The target is the exodeoxyribonuclease 7 small subunit.

Target sequence: MADDRSASFEGSLQRLEQIVKALETEEPDLERAVLLYKEGRELVARCEGLLKTAQQAIDAVNAPPTPSRPTEDALDDELEI

Starting binder sequence: MREAERVFRRAVRLRRRFERIERRHPETEEIRQIRRIVQLVYRLAKRLRRRARGRSSVRFRIIFLLLVELLEVLEEVLDRLEDA

The predicted pose of the binder on its target:
């Protein structure tokens, strides 16, 4: 599984900042400005997902969830061998 | 441009709201992630206000739209954290 969420997060923020700086400094023509905007919106959507996930994790700490995933730490199946 | 000033004022209020929230929460990775995005939005809004002053162009409008979308999401997230 691709557990590079921390690297993806940092990369997304860096790219979003680069897009804003490019819009400010390059004075791109309309076609390039539209492409930068489309990429920027994709990165904002990624940030939205990350923020919503973070908020839900914080809410879970504040609310007692009854069901939790089974933990395998209490019993080790290899003990039967 | 008045829109840039309005966006900057929203970003200032958002940062102040988050500073109050983070005092009440442990320093978790989730809090750090939210902080990084709050700080990014504040920095970009401050830059937009400075750079867009007296100007109106498509490029600054695009930056404005991206910042507003981020502000809206952050405001929703902070609203829920404050009510929790």
């Amino acid at each position: 599984m691709a557990d590079d969420r921390s690297a993806s997060f940092e990369g997304s923020l860096q790219r979003l900042e680069q897009i804003v700086k490019a819009l400010e400094t390059e004075e791109p023509d309309l076609e390039r400005a539209v492409l930068l905007y489309k990429e920027g919106r994709e990165l904002v959507a990624r940030c939205e997902g990350l923020l919503k996930t973070a908020q839900q994790a914080i809410d879970a700490v504040n609310a007692p969830p009854t069901p939790s995933r089974p933990t395998e730490d209490a019993l080790d199946d290899e003990l039967e061998i | 441009m008045r829109e840039a000033e309005r966006v900057f004022r929203r970003a200032v209020r958002l940062r102040r709201r988050f500073e109050r929230i983070e005092r009440r929460h442990p320093e978790t990775e989730e809090i750090r992630q939210i902080r990084r995005i709050v700080q990014l939005v504040y920095r970009l809004a401050k830059r937009l206000r400075r750079r867009a002053r007296g100007r109106s162009s498509v490029r600054f409008r695009i930056i404005f739209l991206l910042l507003v979308e981020l502000l809206e999401v952050l405001e929703e997230v902070l609203d829920r954290l404050e009510d929790a």

All structures and outcomes described here were computed with a structural model, so they are plausible predictions that no measurement has confirmed.

The first trial tested Arg47→Val in the binder's second helix, where the arginine lay against the target's Glu24 and formed a salt bridge with it. The mutation was computed to be unfavorable, and the starting design remained the baseline. Valine still touched Glu24 but had no charge to offer, and the binder's Arg51 also traded its salt bridge to Glu24 for a backbone hydrogen bond. Leaving this acidic residue without either partner probably caused the decline.

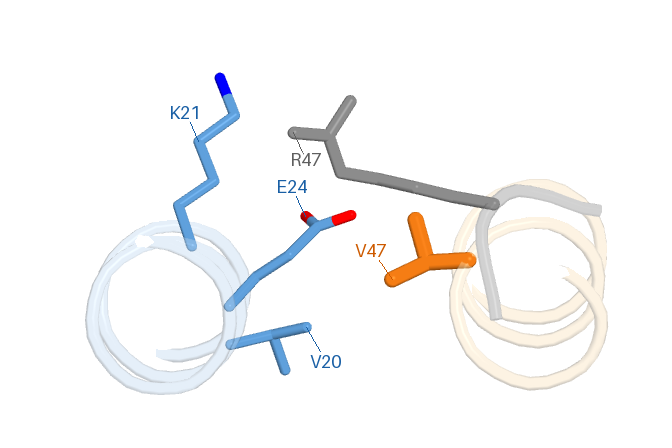
Arg47→Val beside the target's Val20, Lys21 and Glu24, with the old side chain gray, the new one orange and target residues blue. Only one of the repeated predictions is pictured each time, with dashes for its possible hydrogen bonds; the description keeps to bonds found in a majority of the models.

Ile37→Gly removed a second-helix side chain that rested on the target's Phe9, Leu13 and Leu51. This was computed to be favorable, and it became the new baseline. Glycine only grazed Leu13, and the binder's Ile34 and Arg36 lost some packing too. These contacts do not explain the gain, since glycine usually weakens a helix and gives up hydrophobic surface.

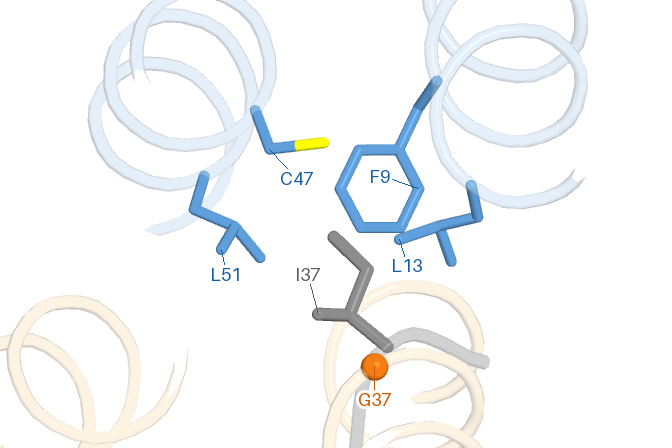
Ile37→Gly with the target's Phe9, Leu13, Cys47 and Leu51.

In the binder's third helix, Leu74→Ile altered a residue packed against the target's Leu51. The computed effect was neutral, so leucine stayed. Isoleucine hardly reached Leu51, suggesting that this particular contact contributed little.

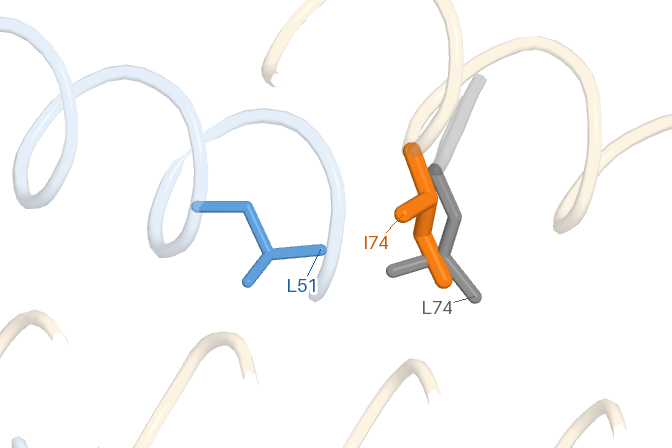
Leu74→Ile next to the target's Leu51.

The next trial combined Arg59→Trp and Ile63→Leu in the third helix. The arginine had touched the target's Leu23, Glu27 and Pro28, and the isoleucine its Val20, Leu23 and Glu24. Together they were computed to be unfavorable and were discarded. Tryptophan lost Pro28 and leucine lost Glu24. A poorer fit around the end of this target helix may be responsible, but neither mutation can be blamed individually.

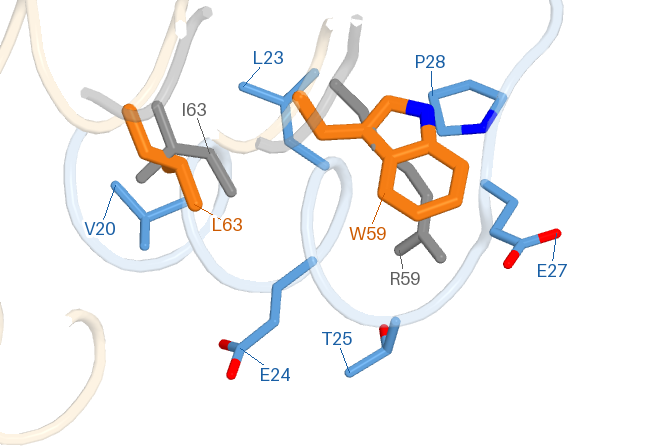
Arg59→Trp and Ile63→Leu near the target's Val20, Leu23, Glu24, Glu27 and Pro28.

Gln33→Met replaced a polar second-helix residue that leaned on the target's Phe9. The model computed a favorable effect, and methionine joined the baseline. It kept Phe9 and also reached the target's Ser6 and Leu50. A nonpolar chain able to settle against the aromatic ring probably suited this patch better than an amide, which prefers water or hydrogen-bond partners.

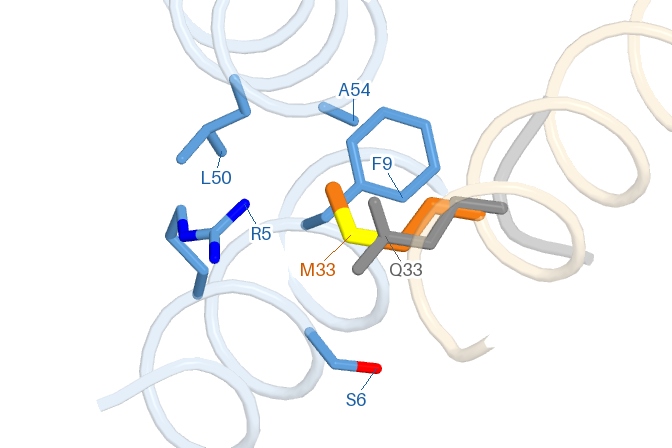
Gln33→Met among the target's Arg5, Ser6, Phe9, Leu50 and Ala54.

Arg51→His changed the other second-helix arginine that packed and paired with the target's Glu24. Little difference was computed, and the baseline stood. Histidine maintained contact without the salt bridge. The binder's Arg47 was still there to balance the glutamate, which may have made a second positive charge dispensable.

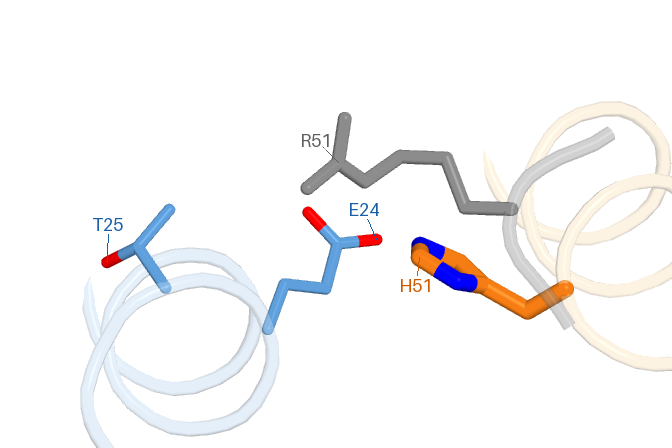
Arg51→His by the target's Glu24 and Thr25.

With Ile34→Leu, the trial moved to a second-helix residue that just brushed the target's Leu51 and Ile58. The outcome was computed to be neutral, and isoleucine was retained. Leucine made only a faint contact with Leu51, while nearby binder residues gained some contacts and lost others. Neither isomer appeared to carry much of the interface.

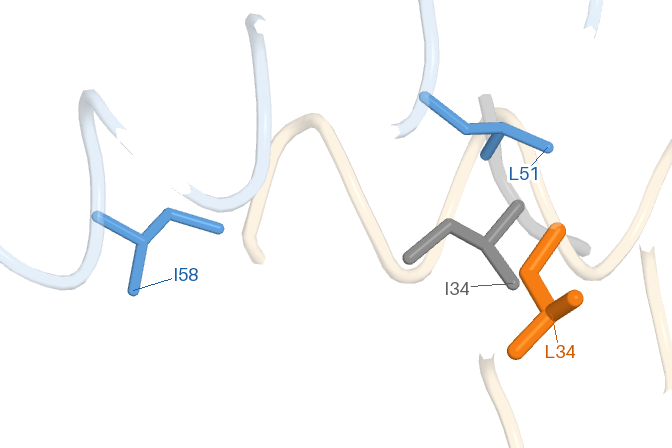
Ile34→Leu with the target's Leu51 and Ile58.

Glu30→Asp and Leu44→Met were tested together in the second helix. The glutamate formed a salt bridge with the target's Arg5 and lay across its Ala54, Ala57 and Ile58, while the leucine touched its Val20. The pair left the computed result essentially unchanged and was not adopted. Aspartate kept the salt bridge but lost Ala57, and methionine made scant contact with Val20. Preserving the chemical character of both positions may have made the lost packing tolerable.

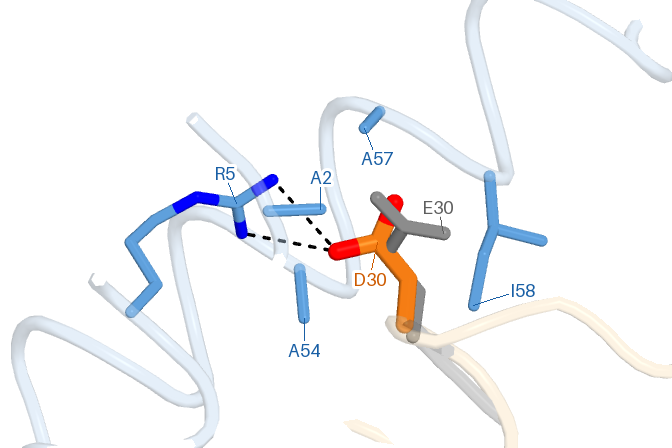
Glu30→Asp near the target's Arg5, Ala54, Ala57 and Ile58.

Another trial paired Leu40→Phe with Ala84→Asn. Leu40, in the second helix, packed against the target's Leu13 and Glu17, and Ala84, at the binder's C-terminus, barely reached its Asp59. The combination was computed to be favorable, and both mutations entered the baseline. Phenylalanine extended its packing to the target's Leu16, and asparagine lay against Asp59 and hydrogen-bonded to it, although the binder's Arg43 lost a salt bridge to Glu17. The broader hydrophobic contact, the new polar one or both could account for the gain.

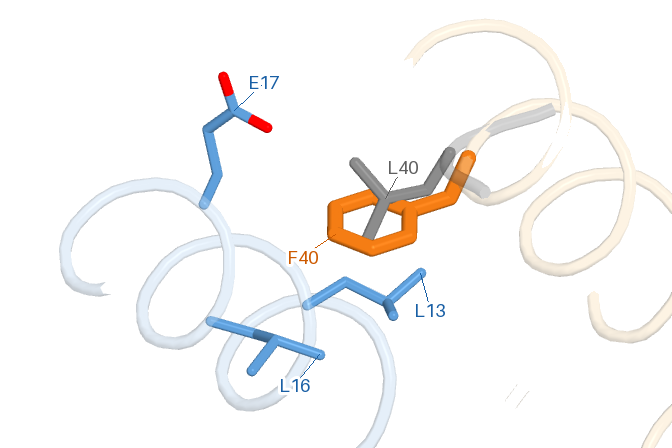
Leu40→Phe against the target's Leu13, Leu16 and Glu17.

Met33→Phe revisited the binder's position 33, where methionine now touched the target's Arg5, Ser6, Phe9 and Leu50. The computed effect was unfavorable, so methionine stayed. Phenylalanine reached the target's Ala54 but lost Phe9 and Leu50, and the binder's distant Ile62 lost packing as well. The rigid ring probably could not fit where the flexible chain had lain.

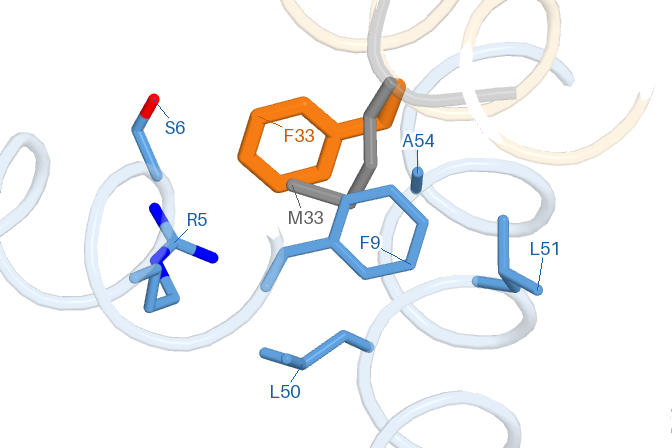
Met33→Phe among the target's Arg5, Ser6, Phe9, Leu50, Leu51 and Ala54.

Glu30→Thr replaced the binder's glutamate lying over the target's Ala54, Ala57 and Ile58. It was computed to be unfavorable and was dropped. Threonine hydrogen-bonded to the backbone of Ala54 but missed Ala57, and the binder's Leu74 and Leu81 each lost a contact. Aspartate had also missed Ala57 without an overall penalty, albeit in a double mutant. The likelier causes were therefore the loss of negative charge near the target's Arg5 or threonine's branched shape, which fits helices poorly.

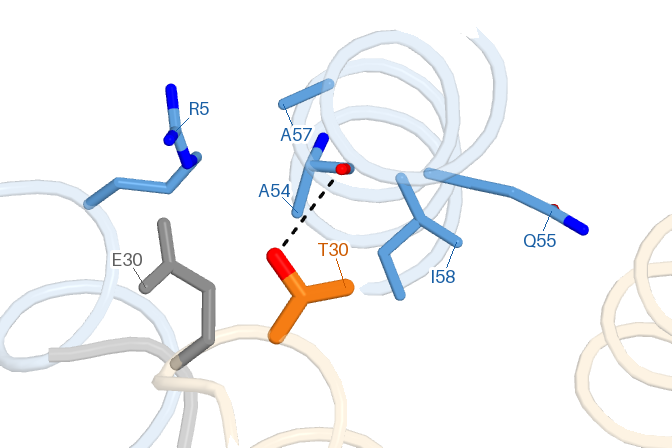
Glu30→Thr with the target's Arg5, Ala54, Gln55, Ala57 and Ile58.

The binder's Arg59 was then changed alone, by Arg59→Tyr. In this baseline it packed on the target's Leu23 and Glu27, formed a salt bridge with Glu27, and hydrogen-bonded to the backbone of Leu23 and Glu24. The exchange was computed to be neutral, leaving arginine in place. Tyrosine packed against Leu23, Glu27, Pro28 and Ala33 of the target and hydrogen-bonded to the Pro28 backbone. These new contacts apparently made up for the lost ones, so an aromatic ring here was not inherently harmful.

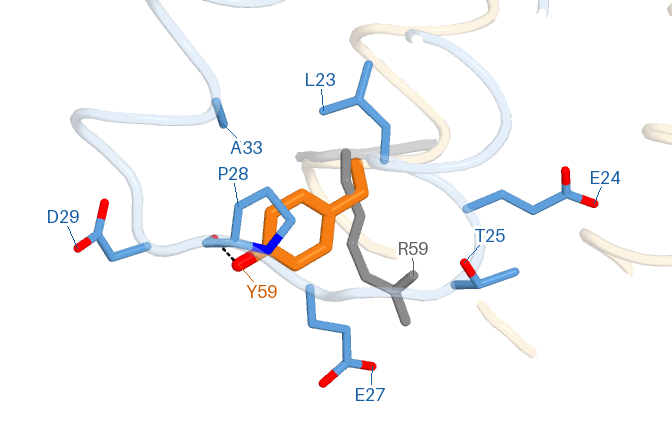
Arg59→Tyr beside the target's Leu23, Glu24, Glu27, Pro28 and Ala33.

Late in the third helix, Arg80→Met changed a residue resting on the target's Gln55. No appreciable effect was computed, and the baseline was kept. Methionine made the same contact, which suggests that it did not depend on charge.

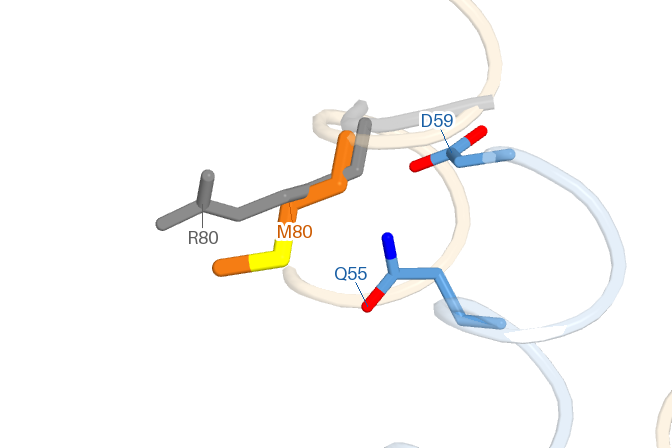
Arg80→Met near the target's Gln55 and Asp59.

Val73→Met lengthened a third-helix side chain that sat against the target's Glu48. This mutation was computed to be strongly unfavorable and was rejected. Methionine added contacts with the target's Cys47 and Leu51, but the binder's Glu30 lost Ala54 and Ala57, and its Arg80 came near the like charge of the target's Lys52. The longer chain may have crowded a tight site and shifted the helices, at a cost its extra contacts could not repay.

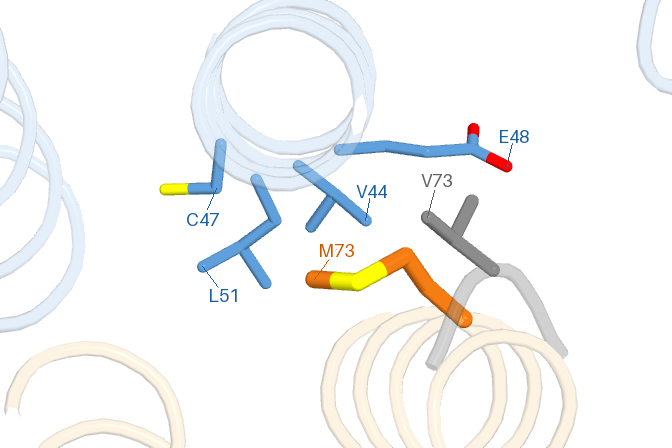
Val73→Met with the target's Val44, Cys47, Glu48 and Leu51.

One helical turn earlier, Glu69→Trp replaced the binder's salt-bridge partner for the target's Arg41. The computed outcome was about even, and glutamate remained. Tryptophan spread over the target's Arg41, Val44 and Ala45, apparently exchanging an ion pair for packing of similar worth.

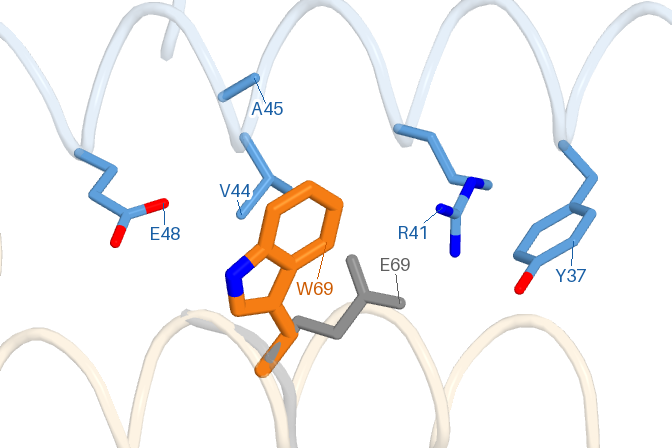
Glu69→Trp by the target's Tyr37, Arg41, Val44, Ala45 and Glu48.

Met33→Ile offered another alternative to the binder's methionine, which spanned the target's Arg5, Ser6, Phe9 and Leu50. This was computed to be neutral and was not carried forward. Isoleucine touched only Ser6 and Phe9. Taken with the glutamine and phenylalanine results, this suggested that nonpolar contact with Phe9 mattered more than reaching Leu50.

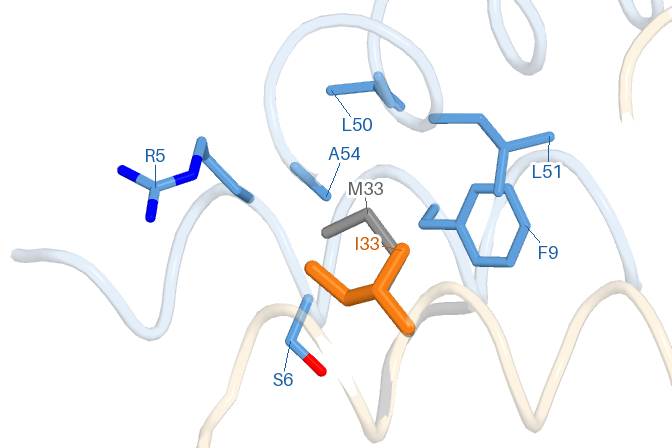
Met33→Ile among the target's Arg5, Ser6, Phe9, Leu50, Leu51 and Ala54.

Ile62→Val and Arg80→Gln were combined in the third helix. The isoleucine touched the target's Leu23, Ala33 and Tyr37, and the arginine its Gln55. Their joint computed effect was negligible, so neither was kept. Valine held Leu23 and Tyr37 while giving up Ala33, and glutamine still lay on Gln55. Most of the packing survived, which probably explains the tolerance.

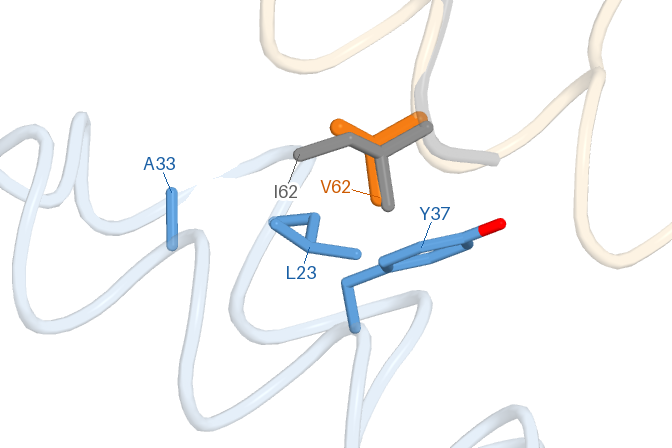
Ile62→Val with the target's Leu23, Ala33 and Tyr37.

Asp83→Glu lengthened an acidic residue at the end of the third helix that had no lasting contact with the target. It was computed to make no real difference, and the baseline held. Glutamate likewise found no steady partner, as might be expected outside the interface.

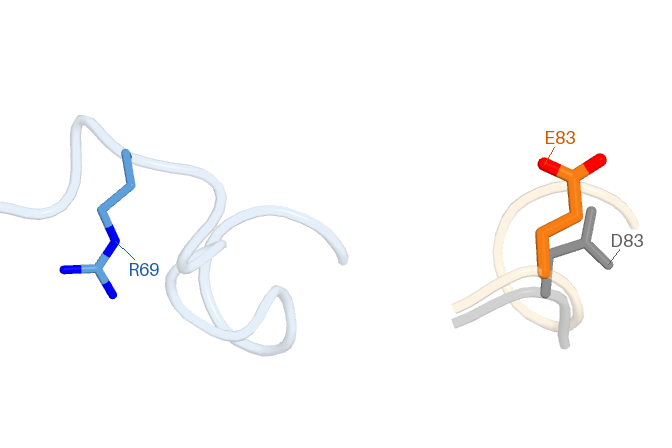
Asp83→Glu with the target's Arg69.

The best design overall carried Gln33→Met, Ile37→Gly, Leu40→Phe and Ala84→Asn. It was computed to be far more favorable than the starting design, and its interface was predicted with confidence.

Final binder sequence: MREAERVFRRAVRLRRRFERIERRHPETEEIRMIRRGVQFVYRLAKRLRRRARGRSSVRFRIIFLLLVELLEVLEEVLDRLEDN

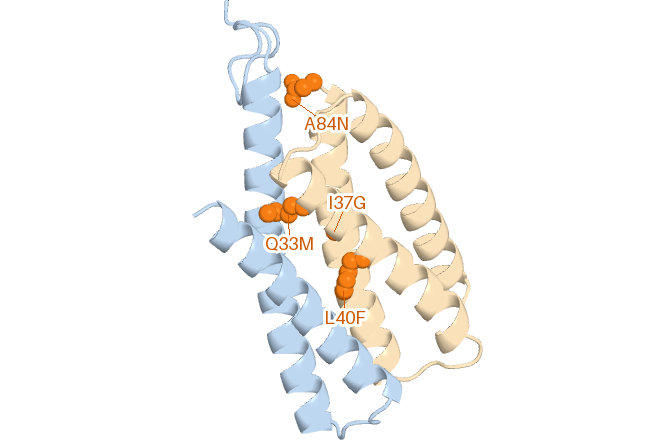
The final complex, with the target pale blue, the binder pale orange and the side chains that differ from the start as orange spheres.

The predictions favor a binder that lays two helices along the target's largely nonpolar face. In the second helix, they favor methionine or isoleucine at position 33 against the target's Phe9, and glycine over isoleucine at 37, for reasons the contacts left unclear. Phe40 covered the target's Leu13, Leu16 and Glu17, though its benefit was seen only together with Asn84, which hydrogen-bonded to the target's Asp59. In the third helix, Ile62, Ile63, Leu65 and Leu66 covered the region around the target's Val20, Leu23 and Tyr37, while Leu74, Val77 and Leu81 met its Leu51, Gln55 and Ile58. Several of these were never varied, so their importance rests on the modelled contacts alone.

Among the binder's polar positions, the predictions favor arginine at 47, facing the target's Glu17 and Glu24, and an acidic residue at 30, near its Arg5. Charge appeared replaceable at 51 and 80, and also at 59 and 69 when an aromatic side chain supplied new packing. The choices to avoid are valine at 47, threonine at 30, phenylalanine at 33, the combination of Trp59 with Leu63, and above all methionine at 73, where the compact valine was strongly preferred despite touching less of the target.